A glutamate near the end of the target's last helix marks one edge of the binding site, just ahead of a short acidic tail. From there the site runs across a patch of proline and leucine side chains to a second helix. The target is a ribosomal protein eL8/eL30/eS12/Gadd45 domain-containing protein from Bacilli, and the binder is a 120-residue nanobody. Every structure and outcome here is a prediction, with no affinity measurement behind it.

Target sequence: MHDNRQKVLNLLGLARRANKLVTGQDLVLAAIRKQKVALVFLAHDGGASSQKKFTDKAHFYQIPLVTDFTRDELTNATGMARSVIGVNDQGFAKQMKAYLRKQEDDT

Starting nanobody: QVQLVESGGGMVQPGGSLRLSCAASGFTFRSFGMSWVRRAPGKGPEWVSTIYAYPDHTDYADSVKGRFTISRDNAKNTLYLQMNSLKPEDTALYYCAKRSILYPFYYSYWGQGTQVTVSS

The predicted pose of the binder on its target:
Amino acid sequence: MHDNRQKVLNLLGLARRANKLVTGQDLVLAAIRKQKVALVFLAHDGGASSQKKFTDKAHFYQIPLVTDFTRDELTNATGMARSVIGVNDQGFAKQMKAYLRKQEDDT
Amino acid sequence: QVQLVESGGGMVQPGGSLRLSCAASGFTFRSFGMSWVRRAPGKGPEWVSTIYAYPDHTDYADSVKGRFTISRDNAKNTLYLQMNSLKPEDTALYYCAKRSILYPFYYSYWGQGTQVTVSS
């Protein structure tokens, strides 16, 4: 049950070391608008205005948005203190989505 | 089959309280974030509150902060909404919704809803 969650966090660490992440609120928002990000992680404890802003933009541009992780979890996985992280590599994003879909499909 | 059944609605005077329940089945309840969404007469759906699966962090629409409390009982597969200091503008059909992991701005499954009416 927790295996898929940890596998996603491990992949975030690998993607960071491979320079396949976009970080910084302005840069992630720009990547969403330009469709240059495949998946966005937004910590659910990262502040109300950030939550609304990123959720609305991900909705408008139809970018998958994962809010199931805390800021601490994202920070520990990537080694960067961030509330929002974009994955700009299709391979990493595909594998992360596969693990997340397995969790959703366990209904 | 995912099933969500809301209950606890009714008529109440302004300033009153109600507690809504949502019985969930057909999925691993503890693994998913859950939301309450409401639909007032003649209006589209409005998000009210979310409780996340881990940790059980909560979030609220500005219009209900301080008055509503979302909670869950994973042993009973039940979601709750405690509504205090109710106002006429809280009148709506209230739905329990299972959150999508990849598209949380859409809700994959909804209950039938429970009516809350706040009027003198």

Numbering runs sequentially along each chain and follows no antibody scheme. Each trial is compared with the working design, the best variant so far, which at first is the starting nanobody.

Trial 1 combines Ser31Asn, Tyr52Thr and Ser108Asp. In the binder, CDR2's Tyr52 rests against target His44 and Thr67, CDR1's Ser31 grazes target Gln103, and CDR3's Ser108 has no consistent partner. The modelled interaction gets much weaker. The variant cannot be placed reliably on the target. Losing the aromatic ring or adding an acid near the acidic tail could each be responsible, but the trial does not separate the three substitutions.

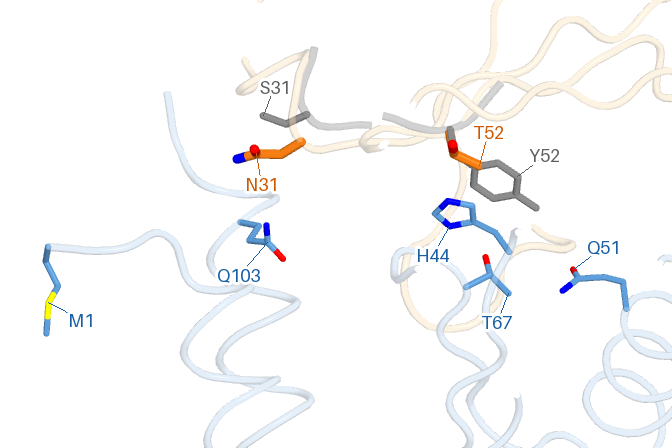
Tyr52Thr and Ser31Asn near target His44, Thr67 and Gln103, with old side chains in gray, new ones in orange and target residues in blue. In every panel, a dashed line is a polar contact in that particular model; the description keeps to bonds found in a majority of the models.

Trial 2 makes Leu102Val in CDR3. The leucine nestles among target Pro64, Lys97, Leu100 and Arg101, and its backbone hydrogen bonds to that of target Leu65. This variant is expected to be a far weaker binder, and no dependable complex emerges. Valine is also hydrophobic, but it is shorter and branches next to the backbone, so it probably cannot fill the same space.

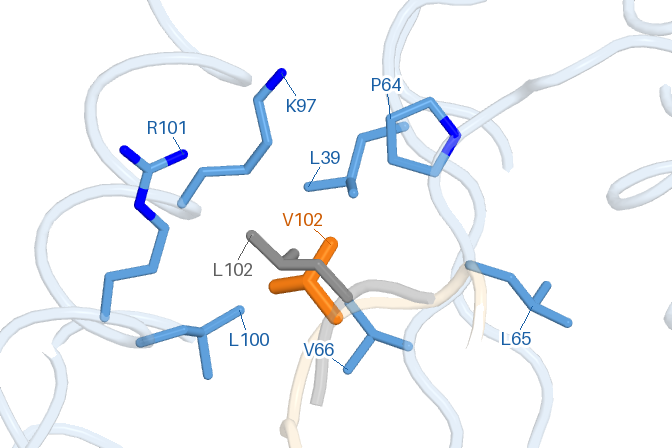
Leu102Val among target Pro64, Leu65, Lys97, Leu100 and Arg101.

Trial 3 tests Tyr52Lys, replacing the ring that lies against target His44 and Thr67. It underperforms in silico by a wide margin, leaving the binding geometry uncertain. A flexible, charged chain is likely a poor replacement for a broad aromatic face, a reading that also fits the threonine in trial 1.

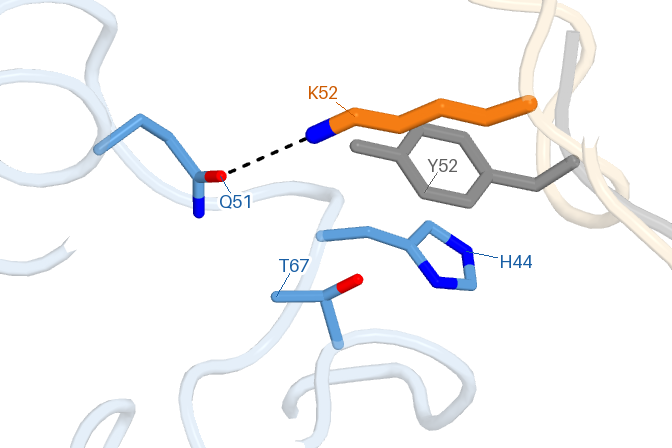
Tyr52Lys beside target His44, Gln51 and Thr67.

Trial 4 introduces Phe27Ser in CDR1, where the phenylalanine leans on the target's terminal Thr107. The modelled interaction gets stronger, and Ser27 enters the working design. The serine only brushes target Asp106 and Thr107, but contacts shift elsewhere. Binder Ser31, Lys98 and Phe105 gain packing against target Gln103, Glu104 and Leu65, respectively, while the losses include binder Arg99's hydrogen bond to target Thr67. Removing the ring may let the nanobody settle into a better position.

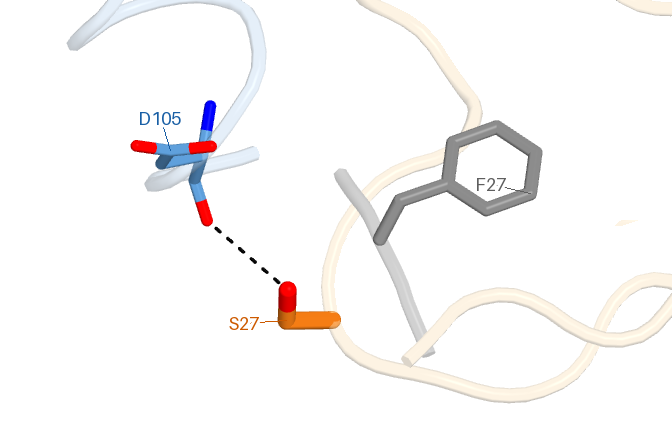
Phe27Ser near target Asp105, with the old binder superimposed on the new pose.

Trial 5 makes Phe105Gly in CDR3, removing a ring that covers target Ala58, His59 and Leu65. The substitution is expected to reduce affinity sharply. No trustworthy bound arrangement remains. Glycine presumably leaves this patch uncovered and may also loosen the loop.

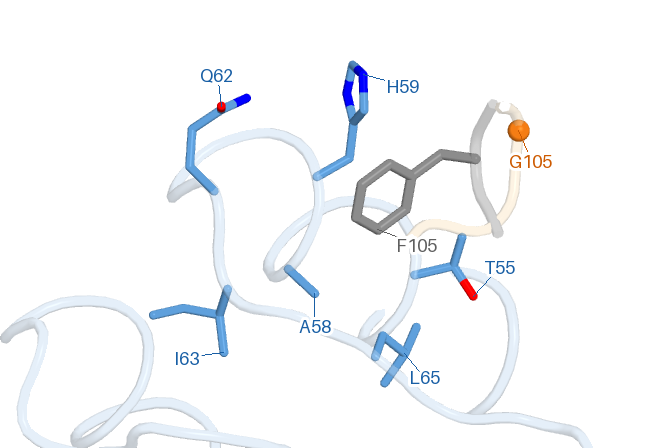
Phe105Gly facing target Thr55, Ala58, His59 and Leu65.

Trial 6 is Tyr54Asp in CDR2. The tyrosine lies along target Arg5 and hydrogen bonds to it through its own backbone. Predicted affinity is about the same, so the working design keeps Tyr54. The aspartate finds no steady partner, and binder Pro55 leaves target Thr70, suggesting that this edge of the interface contributes little.

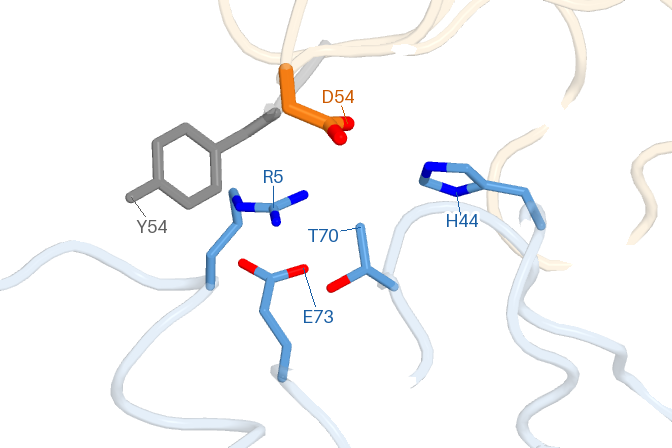
Tyr54Asp with target Arg5, His44, Thr70 and Glu73.

Trial 7 places Ala53Pro in CDR2, at a position with no regular target contact. The variant outperforms the working design in silico and replaces it. Proline makes no steady contact either, but binder Tyr52 gains a hydrogen bond to target Thr67, and binder Phe32 and Gly33 engage target Asp68. Binder Tyr54 loses its hydrogen bond and Pro55 its packing. Because proline restricts the backbone, it may hold the loop in a shape that serves its neighbours.

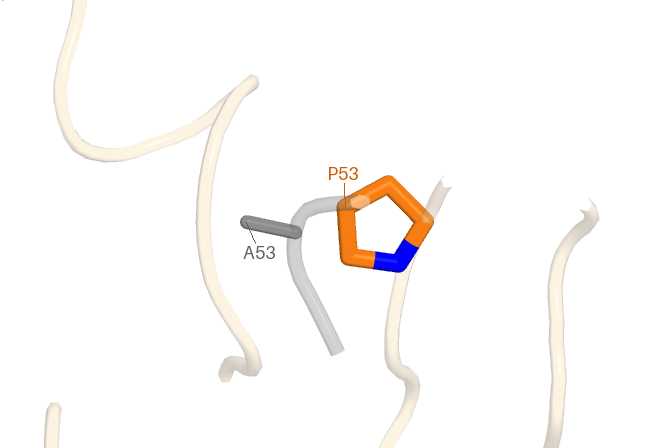
Ala53Pro, with no target residue near enough to be drawn.

Trial 8 combines Thr28Tyr, Phe32Thr and Ser108Arg. Binder Thr28 hydrogen bonds to the backbone of target Glu104, Phe32 sits against target Asp68 and Gln103, and Ser108 just reaches target Glu104. The result is expected to be a stronger binder, and all three substitutions are carried forward. Tyr28 now lies against target Gln103 and Glu104, Thr32 hydrogen bonds to target Asp68, and Arg108 forms salt bridges with target Glu104 and Asp105. Binder Lys98 gives up its own bridge to that glutamate. Charge pairing and added aromatic packing are both plausible contributors, though neither is isolated here.

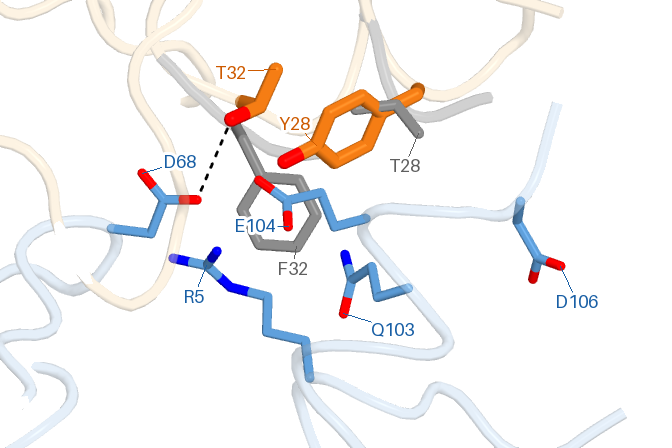
Thr28Tyr and Phe32Thr near target Asp68, Gln103 and Glu104.

Trial 9 applies Thr32Phe, exchanging the hydroxyl that bonds to target Asp68 for the original ring. The modelled interaction is essentially unchanged, and Thr32 stays. The phenylalanine meets target Gln103, while the backbone of binder Gly33 regains a hydrogen bond to target Asp68. The gain in trial 8 therefore probably comes from binder position 28, 108 or both.

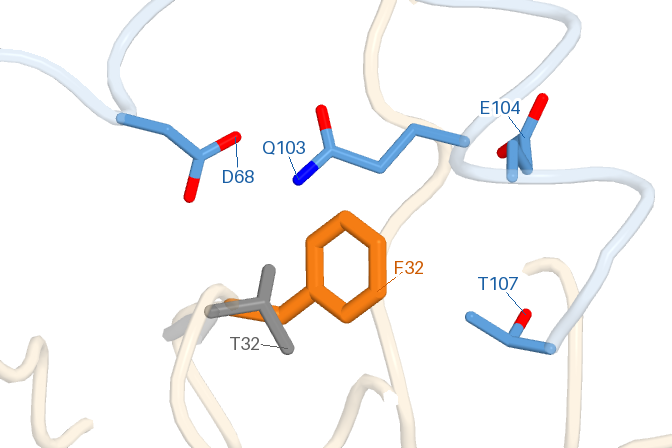
Thr32Phe with target Asp68, Gln103 and Glu104.

Trial 10 alters CDR3 with Phe105Leu, Tyr106His and Arg108Tyr. Phe105 spans target Thr55, Ala58, His59 and Leu65, Tyr106 hydrogen bonds to target Gln62, and Arg108 pairs with target Glu104 and Asp105. Together the substitutions are expected to reduce affinity greatly. Leucine reaches only target Thr55 and His59, histidine skims His59, and tyrosine hardly meets target Glu104. Packing, a hydrogen bond and the arginine's salt bridges go at once, so the blame cannot be divided.

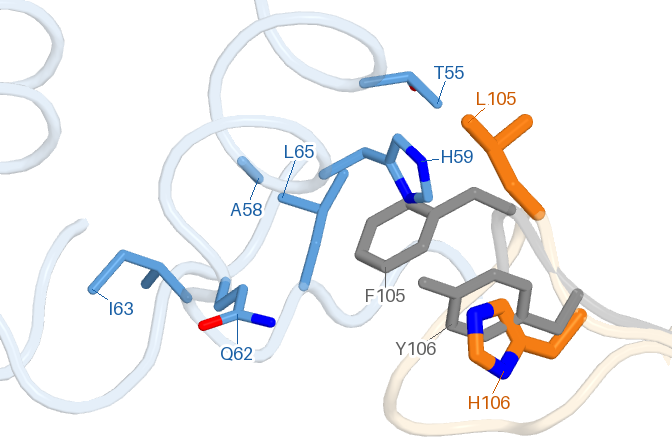
Phe105Leu and Tyr106His beside target Thr55, His59, Gln62 and Leu65.

Trial 11 makes Gly26Asn in CDR1, where the glycine has only glancing contact with target Thr107. The modelled interaction gets weaker. Asparagine does add a hydrogen bond to target Asp106, but binder Tyr52 loses its packing against target Asp68. The contacts do not clearly explain the result, and the loop may simply need glycine's backbone freedom.

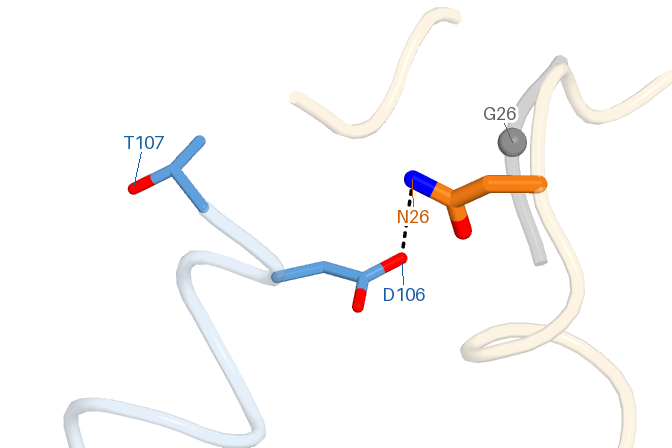
Gly26Asn next to target Asp106 and Thr107.

Trial 12 tests Ser27Phe, replacing a serine that lightly touches target Thr107. The variant is expected to be a much weaker binder. The ring finds no lasting contact, binder Thr32 and Tyr52 lose their hold on target Asp68, and Tyr52 also loses its hydrogen bond to target Thr67. In agreement with trial 4, bulk here appears to disturb how the neighbouring loops sit.

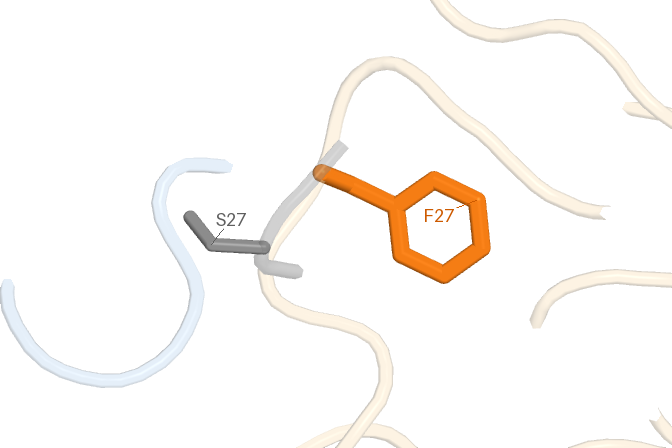
Ser27Phe, with the old binder superimposed on the new pose and no target residue close enough to show.

Trial 13 brings together Tyr52His, Phe105Tyr and Tyr106Asp. Tyr52 contacts target His44, Thr67 and Asp68, Phe105 covers the patch around target His59, and Tyr106 bonds to target Gln62. The combination underperforms in silico. Tyr105 keeps most of the packing and hydrogen bonds to the backbone of target Ile63, and the new aspartate bonds to target His59. However, His52 has no stable contact, and binder His57 stops packing against target His44 and Asp45. The CDR2 losses may outweigh the new bonds, in line with earlier substitutions at position 52.

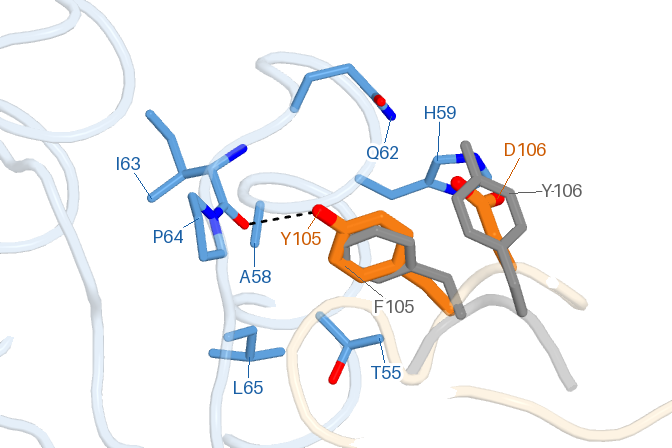
Phe105Tyr and Tyr106Asp near target His59, Gln62, Ile63 and Leu65.

Trial 14 is Pro104Ser in CDR3, where the proline rests on target Leu65. It performs about as well in silico as the working design, which retains proline. Serine hydrogen bonds to the backbone of target Leu65 through both its side chain and its backbone, and touches target Thr67, while binder Leu102 loses contact with target Pro64. The new bonds may only repay the lost packing and rigidity.

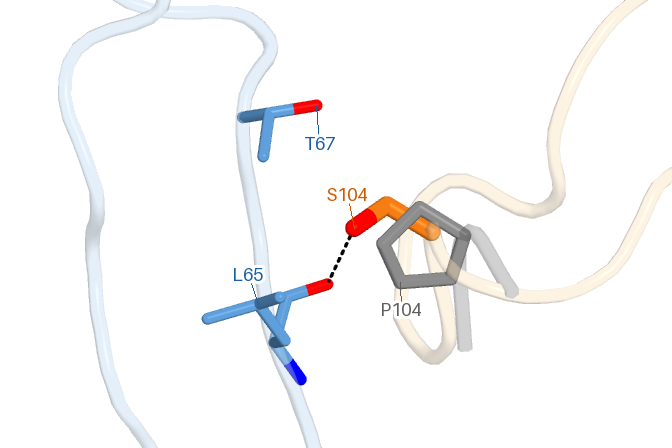
Pro104Ser alongside target Leu65 and Thr67.

Trial 15 makes Arg108Asp, reversing the charge that pairs with target Glu104 and Asp105. This is expected to reduce affinity. The aspartate sits close to the like charge of target Glu104, and although binder Lys98 takes up a salt bridge there, binder Thr32 and Tyr52 lose contacts with target Asp68. Repulsion in place of attraction is the likely cause.

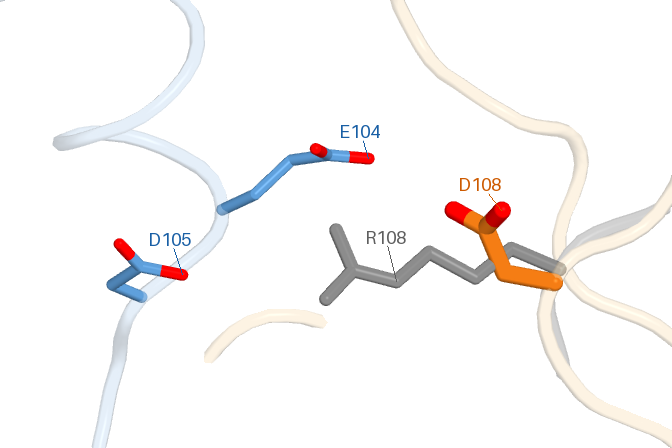
Arg108Asp opposite target Glu104 and Asp105.

Trial 16 introduces Thr32Asn at the threonine that hydrogen bonds to target Asp68. Predicted affinity holds level, and the working design is unchanged. Asparagine makes only faint contact with target Asp68 and Gln103. With threonine, phenylalanine and asparagine faring alike, this side chain's hydrogen bond seems dispensable.

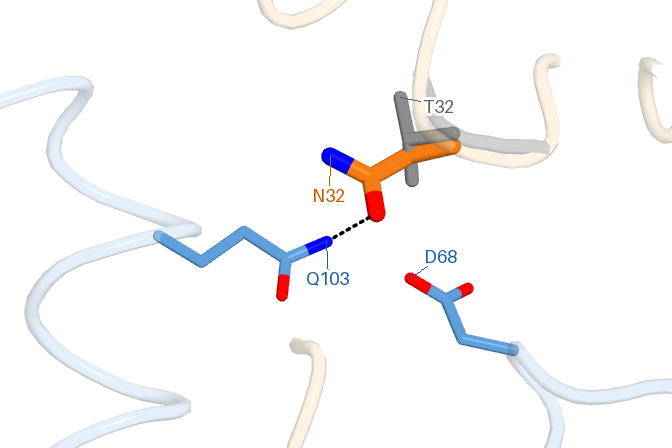
Thr32Asn near target Asp68 and Gln103.

Trial 17 combines Ser27Pro, Ser31Ile and Tyr103Trp. Ser27 grazes target Thr107, Ser31 brushes target Arg5 and Gln103, and CDR3's Tyr103 lies against target Pro64. The modelled interaction gets far weaker, with no reliable placement from which to read contacts. Proline could distort CDR1, or either larger side chain could crowd the interface, but the cause is unresolved.

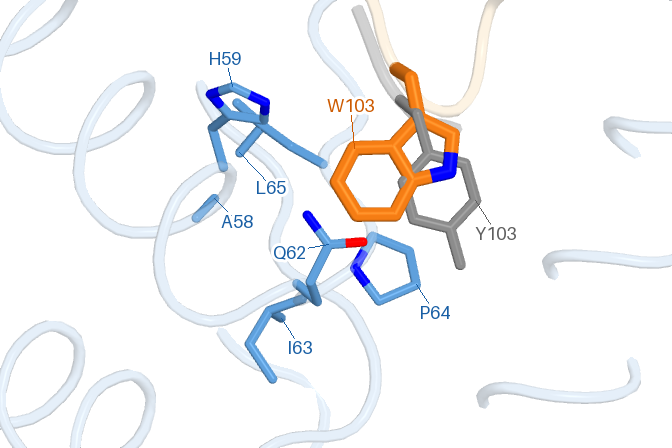
Tyr103Trp beside target Gln62, Ile63, Pro64 and Leu65.

The best design overall is the one from trial 8, carrying Phe27Ser, Thr28Tyr, Phe32Thr, Ala53Pro and Ser108Arg. It is expected to be a much stronger binder than the starting nanobody, and its interface is predicted with confidence.

Final sequence: QVQLVESGGGMVQPGGSLRLSCAASGSYFRSTGMSWVRRAPGKGPEWVSTIYPYPDHTDYADSVKGRFTISRDNAKNTLYLQMNSLKPEDTALYYCAKRSILYPFYYRYWGQGTQVTVSS

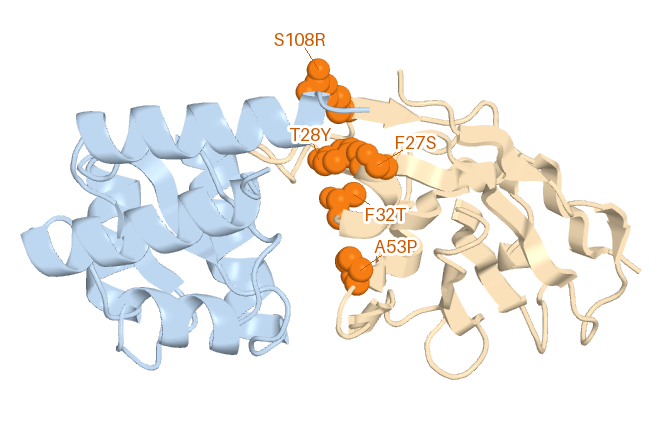
The final complex, with the target in pale blue, the binder in pale orange and side chains that differ from the start as orange spheres.

The predictions favor a binder anchored by large side chains that fit closely: Leu102 between target Pro64 and the last helix, an aromatic ring at binder position 105 over target Ala58, His59 and Leu65, and Tyr52 against target His44, Thr67 and Asp68. Around target Glu104 they favor binder Arg108 for charge pairing together with Tyr28 for packing, although the separate shares are unknown. They also reward residues that seem to act through loop shape and seating, namely the binder's Gly26, small Ser27 and Pro53.

Binder positions 32, 54 and 104 tolerate the alternatives tried, and an extra hydrogen bond does not by itself raise predicted affinity. The predictions argue against shrinking the binder's side chains at 102 or 105, replacing its tyrosine at 52, putting a bulky ring at 27, or setting a negative charge at 108 beside the target's acidic end.